# Side-chain changes in a nanobody against S23 ribosomal protein

Target, S23 ribosomal protein: MKILRFEDIVSWQKSRYLTREIYMLFRSNRDFGFRDQIQRACVSIMNNIAEGFERKGNKEFKNFLFIAKGSCAEVRSMLYLAFDLNYISQSSLNNELIPMTEEISRLLSGLIKTL

Starting binder, a 126-residue nanobody (VHH): QVQLVESGGGLVQPGGSLRLSCAASGFVFRISDMNWVRQPPGKGLEWVSGIDFFKGETTYADSVEGRFTIIRDNDKKMVYLQMTSLKTEDTAVYYCAKDGNQGVKTDRLLQLEISEGQGTQVTVSS

Predicted starting complex, target first:
Amino acid sequence: MKILRFEDIVSWQKSRYLTREIYMLFRSNRDFGFRDQIQRACVSIMNNIAEGFERKGNKEFKNFLFIAKGSCAEVRSMLYLAFDLNYISQSSLNNELIPMTEEISRLLSGLIKTL
Amino acid sequence: QVQLVESGGGLVQPGGSLRLSCAASGFVFRISDMNWVRQPPGKGLEWVSGIDFFKGETTYADSVEGRFTIIRDNDKKMVYLQMTSLKTEDTAVYYCAKDGNQGVKTDRLLQLEISEGQGTQVTVSS
């Protein structure tokens, strides 16, 4: 199995979608500190996958994938707080966003195991 | 656990139409690429069509392009294959598939998580 471009990595593709959803979800939210922090955490998932891939060493790629997984957990953590603050609905939290972060985390773990 | 349940197959005449359905559960459907594959009698699996999750872009095997349409419904967690102008060579068991858990988009068949169900039989004969 040969990865030619980071754009072909499924966890990158799914984190890109999650990031877009988070940006759209918070576009009208005036808690600018919270919005900035959760948006940065989302972008960090994507960017660490891409940066780790471009370094071309399996040890370095694995290290960056662990960082991406940590950022994914940060997003998941902040999503619970977003619900507590009434920024998102229970349906959005439980039926969409939390499951997305969990799937991305599983995909990152799966990719790490192949390296 | 991933479950993909196909239906809608049957016996049709050449030139006829069918719509196949795939009900998906056990995974986050909205962020999964979805595909159809088929197994003609006495042959291996072949990829038929795919639809990506991000923009809904569709792709087709040369043998079916222009005749088949893949459709997804994120709200119902359904994938459809609208088949028209059916030919005898379209006779096969059809399966749906999601993107694999290996995390890499490469050779389509190798990286698909194909339904473990029985599929749905399409038979095109006069």

All structures and binding outcomes here were computed, and none was measured in a laboratory. Residues are numbered sequentially along each chain, without an antibody numbering scheme.

The site was mostly helical. Binder R30, I31, F53 and F54 gathered around target Y17, while binder V28 rested on target P99. Target K14 made a hydrogen bond to the backbone of binder I31 and a salt bridge with binder D99, with the like-charged binder K98 nearby. Binder residues 102 to 105 lay against the target's N-terminal stretch, forming backbone hydrogen bonds with target D8 and V10.

## F54Y/G100Q

The thing to know about F54Y/G100Q is that it greatly weakened the predicted interaction relative to the start. Binder F54 had lain against target R16, Y17 and R20, and binder G100 had grazed target L107. The variant could not be placed reliably on the target. Either the added hydroxyl or the replacement of a small, flexible glycine may have spoiled the fit.

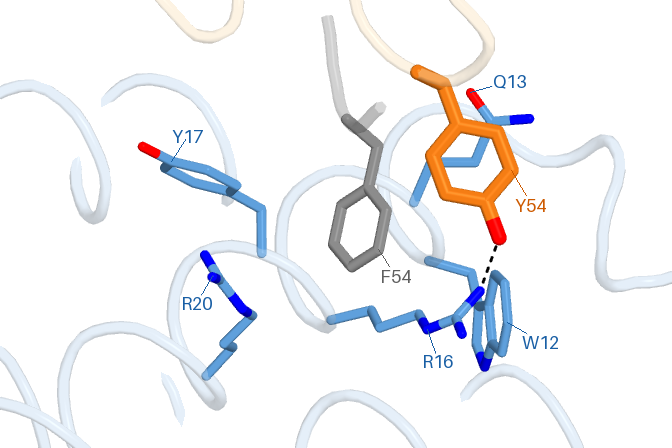
F54Y beside target R16, Y17 and R20, with the old side chain in gray, the new one in orange and target residues in blue. These views use one predicted model apiece and draw its polar contacts as dashes; some don't hold up in repeat predictions, and the text doesn't count them.

## F53W

Entry for the F53W variant. Predicted verdict: a severely impaired binder. In the start, binder F53 nestled against target Q13, K14 and Y17. Tryptophan gave no trustworthy binding mode, perhaps because its larger double ring did not fit against this helix.

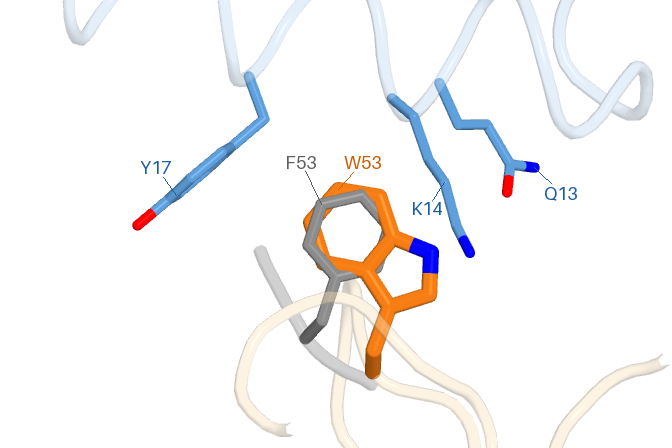
F53W beside target Q13, K14 and Y17.

## F53Y

Logged F53Y. Predicted affinity for the target: much worsened. Tyrosine added only a hydroxyl to the ring that had met target Q13, K14 and Y17, yet the binder's placement became uncertain. In this background, there may have been no room or hydrogen-bond partner for that group. The start remained the best design so far.

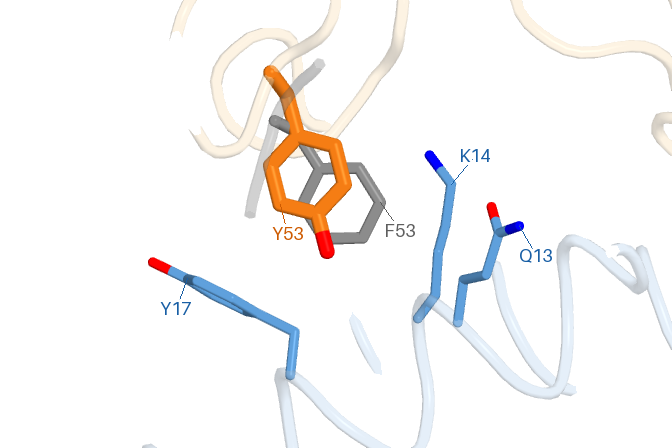
F53Y with target Q13, K14 and Y17.

## G103F

G103F binding outlook: likely positive, as modelled. Binder G103 had offered only a backbone hydrogen bond to target V10. Phenylalanine kept that bond and spread over target M1, L107, G110, L111 and T114, so the gain probably came from covering a largely nonpolar patch.

Elsewhere, binder R30 gained contact with target M100, binder I31 with target E103, and binder V104 with target D8. G103F was carried forward in the new best design so far.

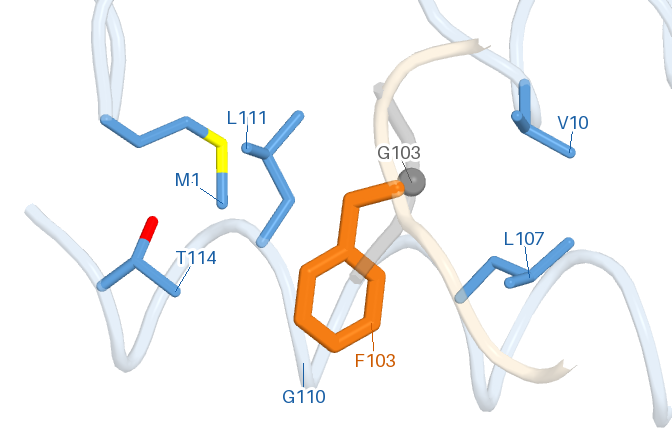
G103F among target M1, V10, L107, G110, L111 and T114.

## R30K/D99W

R30K/D99W was predicted to weaken the interaction relative to the G103F design. Binder R30 had touched target Y17, E96 and M100 and formed salt bridges with target E21 and E96. Lysine lost the E21 bridge and the M100 contact, plausibly because its amine spans less than arginine's broad guanidinium group.

Binder D99 had only brushed target K14, and tryptophan found no lasting partner. Binder I31 also lost target E103, and binder F103 lost target M1. Neither change could be blamed alone, and both were dropped.

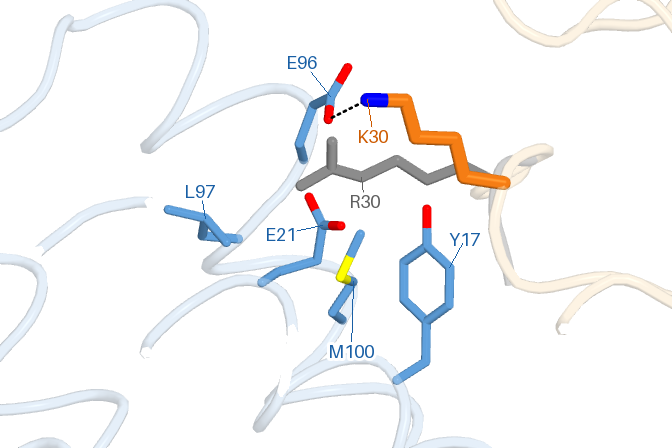
R30K near target Y17, E21, E96 and M100.

## F54V

Entry for the F54V variant. Computed verdict: an impaired binder. Binder F54 had covered target R16, Y17 and R20, with a backbone hydrogen bond to R20. Valine retained just a glancing contact with R16. A flat ring can lie along arginine side chains, and the short, branched valine probably lacked the reach. F54 stayed.

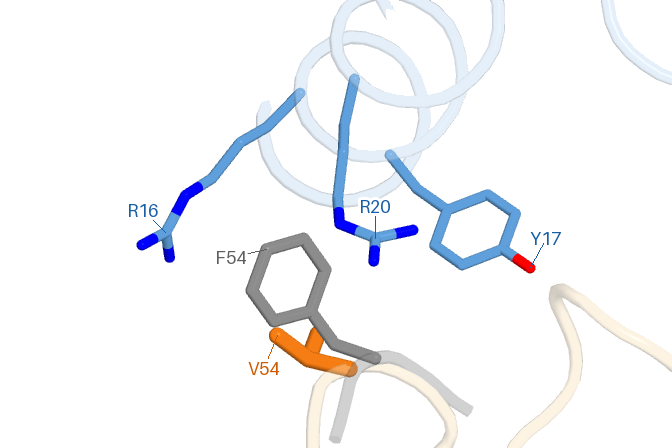
F54V facing target R16, Y17 and R20.

## V28L/I31L

Logged V28L/I31L. Expected affinity for the target: roughly maintained. Binder L28 sat on target P99 and M100, as valine had. Binder L31 preserved the backbone hydrogen bond to target K14 and the packing against K14, Y17 and M100, but no longer reached target E103. These aliphatic side chains appeared to do much the same job, and the pair was not kept.

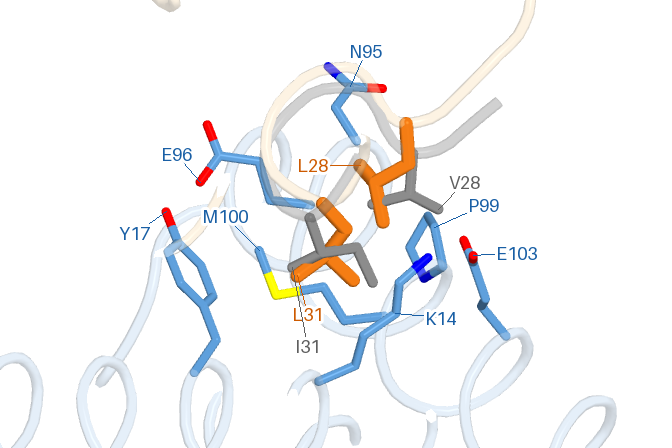
V28L/I31L near target K14, Y17, P99, M100 and E103.

## V28W/I31Q

V28W/I31Q binding outlook: predicted to be strongly negative. Binder V28 had leaned on target P99 and M100, and binder I31 had fitted among target K14, Y17, M100 and E103. No dependable complex emerged for the variant. Excess bulk at 28 or a polar amide in a packed position at 31 could each have been responsible.

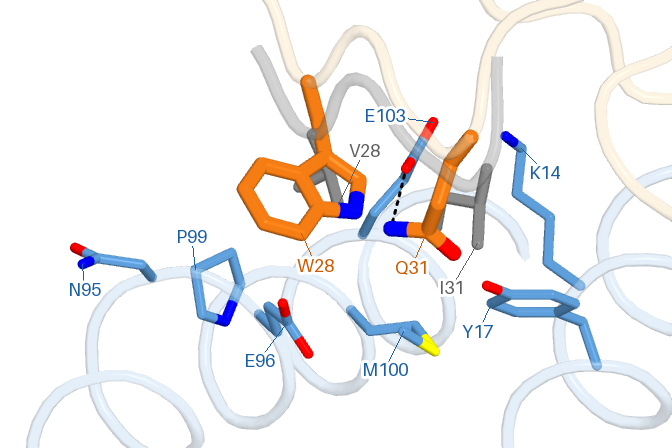
V28W/I31Q beside target K14, Y17, P99, M100 and E103.

## F53D

The main point about F53D is that it sharply weakened the modelled interaction. The ring against target Q13, K14 and Y17 gave way to a short carboxylate, and the binder had no convincing placement. Any attraction to target K14 apparently failed to repay the lost packing and the cost of stripping water from a charge.

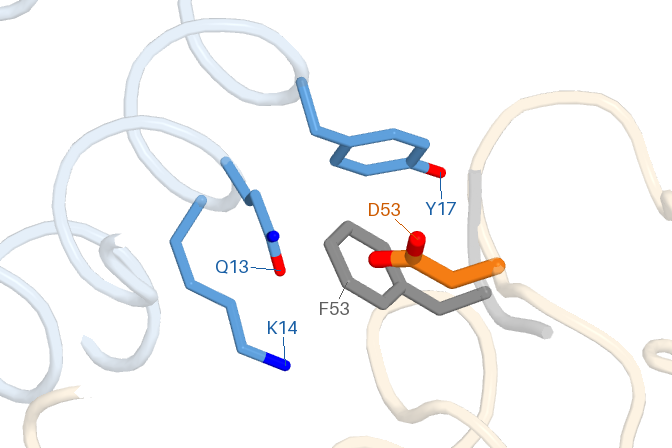
F53D next to target Q13, K14 and Y17.

## F53Q

Entry for the F53Q variant. Predicted verdict: a greatly impaired binder. Glutamine is neutral and longer than aspartate, but it too left the complex unresolved. This suggested that the surface formed by target Q13, K14 and Y17 suited a phenyl-sized ring, and that charge alone did not explain F53D. The G103F design remained the best so far.

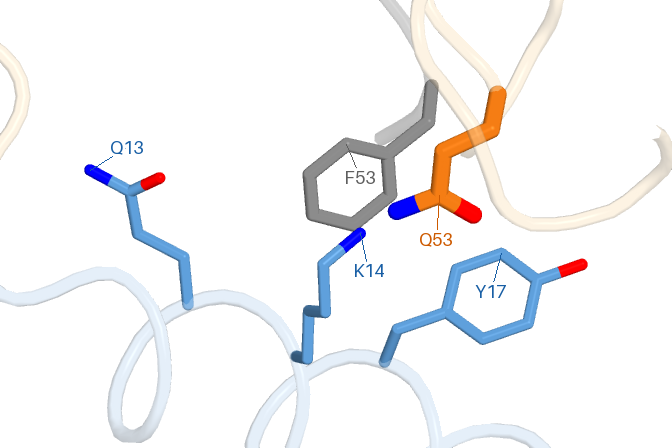
F53Q alongside target Q13, K14 and Y17.

## R30Y/F103L

Logged R30Y/F103L. Computed affinity for the target: worsened. Binder Y30 still touched target E96 and M100, but gave up target Y17 and the salt bridges to E21 and E96. Binder L103 held the backbone bond to target V10 and contact with M1, L107 and G110, while losing L111 and T114. Removing a positive charge beside the glutamates was a plausible cost, though this variant did not isolate it.

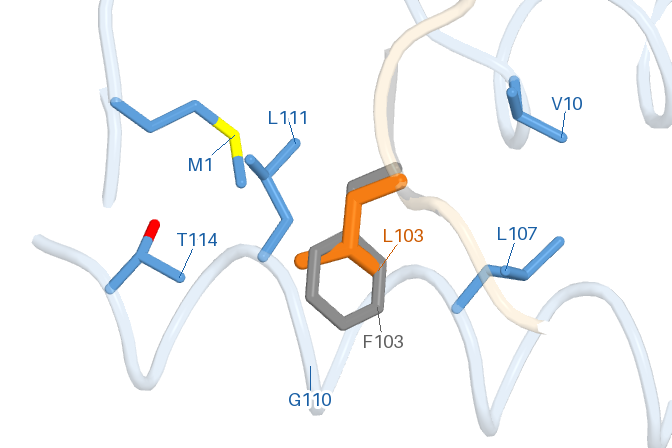
F103L among target M1, V10, L107, G110, L111 and T114.

## I31M

I31M binding outlook: predicted to be positive. Like isoleucine, binder M31 made a backbone hydrogen bond to target K14 and lay among target K14, Y17, M100 and E103. The unchanged contacts did not explain the gain, although a flexible, unbranched chain may have settled more comfortably. I31M joined G103F in the best design so far.

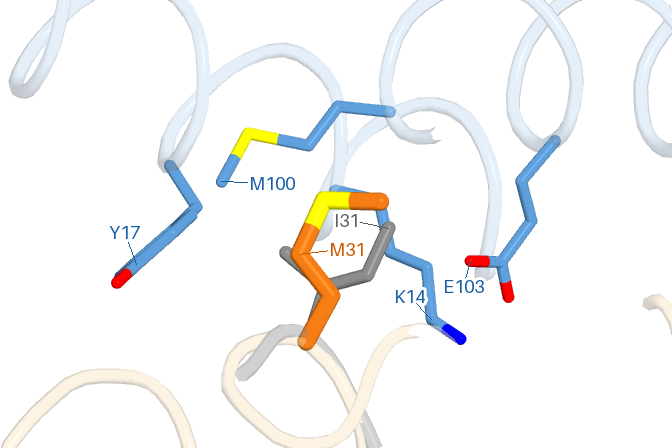
I31M amid target K14, Y17, M100 and E103.

## F53Y/K55N

The thing to know about F53Y/K55N is that it strengthened the predicted interaction. Binder Y53 stayed on target Y17 but lost Q13 and K14. Binder K55 had lacked a consistent partner, whereas N55 hydrogen-bonded to target R20. Exchanging a positive charge for a neutral amide near that arginine may have helped.

F53Y alone had fared very badly, but that was before G103F and I31M, so the credit could not go to K55N with certainty. Both changes were carried forward.

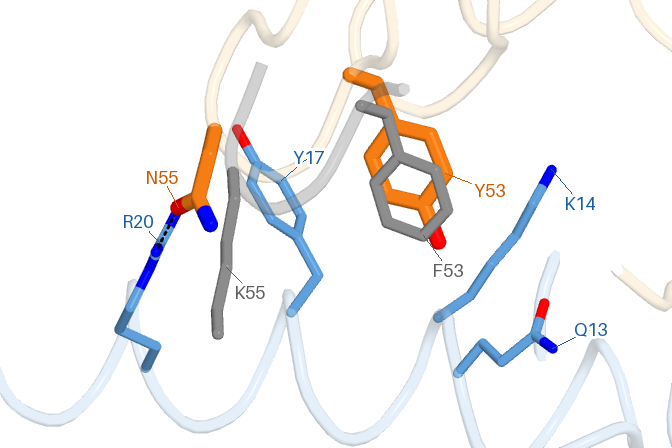
F53Y/K55N beside target Q13, K14, Y17 and R20.

## Q102D/F103L

Entry for the Q102D/F103L variant. Modelled verdict: a binder about equivalent to the best design so far. Binder residue 102 only skimmed target V10 and L107, before and after. Binder L103 again lost target L111 and T114 while keeping M1, L107, G110 and the backbone bond to V10. Leucine seemed adequate here, which pointed tentatively to R30Y as the liability in R30Y/F103L. Neither change was kept.

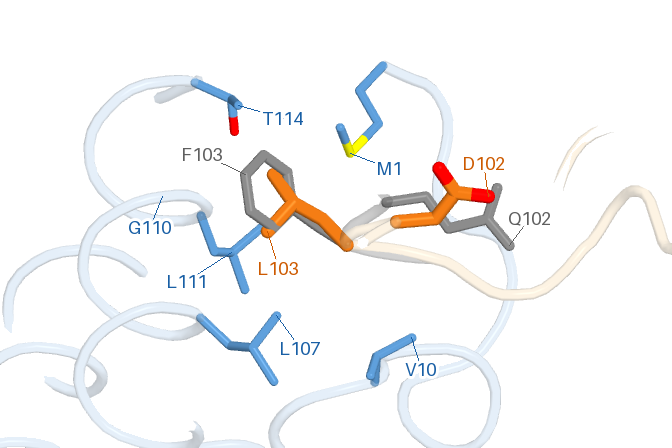
Q102D/F103L near target M1, V10, L107, G110, L111 and T114.

## V28E/F103H

Logged V28E/F103H. Predicted affinity for the target: greatly worsened. Binder V28 had rested on target P99 and E103, whereas E28 met target M100 instead. Binder H103 kept the backbone bond to target V10 and contact with M1, G110 and L111, but lost L107 and T114. Binder R30 gained target M100 and lost its salt bridge to target E21.

Repulsion between binder E28 and nearby target glutamates, or a polar imidazole on the nonpolar patch, could have caused the decline.

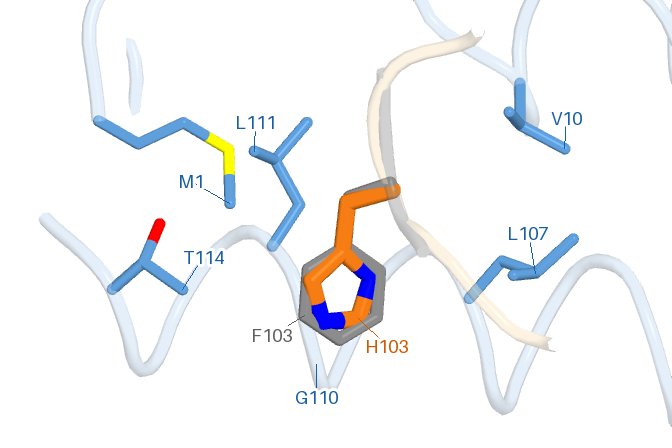
F103H with target M1, V10, L107, G110, L111 and T114.

## Y53F/F103V

Y53F/F103V binding outlook: likely neutral, as computed. Binder F53 regained target Q13 and K14 alongside Y17. Binder V103 lost target L107 and T114 but retained M1, G110, L111 and the backbone bond to V10. Binder D99 recovered its salt bridge with target K14, and binder V28 lost target E103. The changes may have been individually harmless or may have offset each other, and they were not kept.

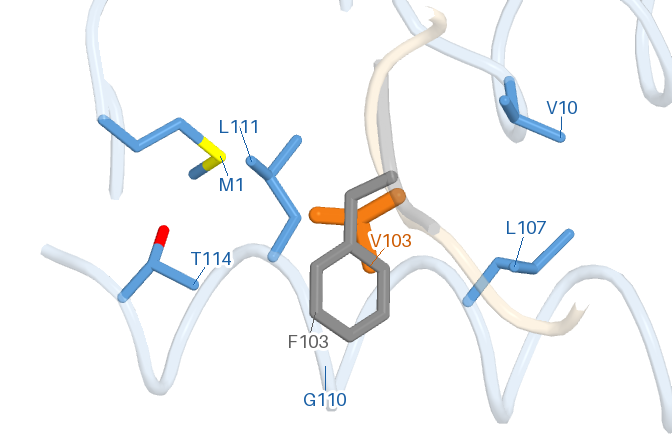
F103V among target M1, V10, L107, G110, L111 and T114.

## I31M/F53Y/K55N/G103F

The best design overall carried I31M/F53Y/K55N/G103F. Its predicted binding was far better than that of the start, and its interface was modelled with confidence.

Final sequence: QVQLVESGGGLVQPGGSLRLSCAASGFVFRMSDMNWVRQPPGKGLEWVSGIDYFNGETTYADSVEGRFTIIRDNDKKMVYLQMTSLKTEDTAVYYCAKDGNQFVKTDRLLQLEISEGQGTQVTVSS

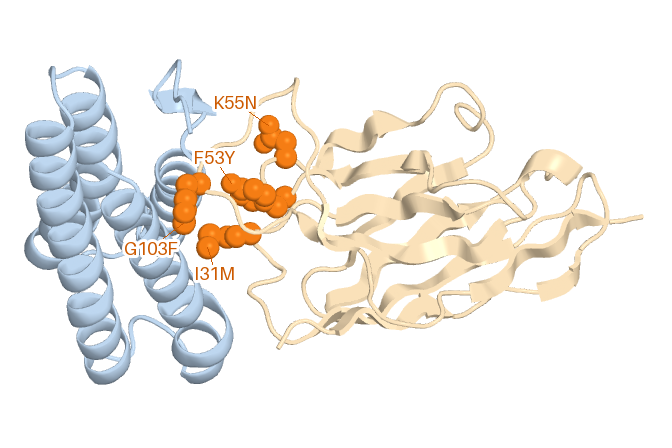
The whole final complex, with the target in pale blue, the binder in pale orange and the I31M/F53Y/K55N/G103F side chains as orange spheres.

## What this target wants from a binder

The predictions favored a hydrophobic side chain at binder 103, covering the patch around target M1, L107 and L111, with backbone bonds from binder 103 and 105 to target V10 and D8. Phenylalanine beat glycine, and leucine and valine were each tolerated in one pairing.

Around target K14, Y17 and R20, they favored methionine at binder 31, phenylalanine at 54, and a six-membered aromatic ring at 53. Tyrosine served at 53 only in a design that also held N55, M31 and F103. Arginine at binder 30 suited target E21 and E96, and a modest aliphatic residue at binder 28 suited target P99.

The predictions argued against tryptophan, aspartate or glutamine at binder 53 and valine at 54. F54Y/G100Q, R30K/D99W, V28W/I31Q, R30Y/F103L and V28E/F103H were also disfavored, but those warnings apply to the pairs, since their members were never tried alone.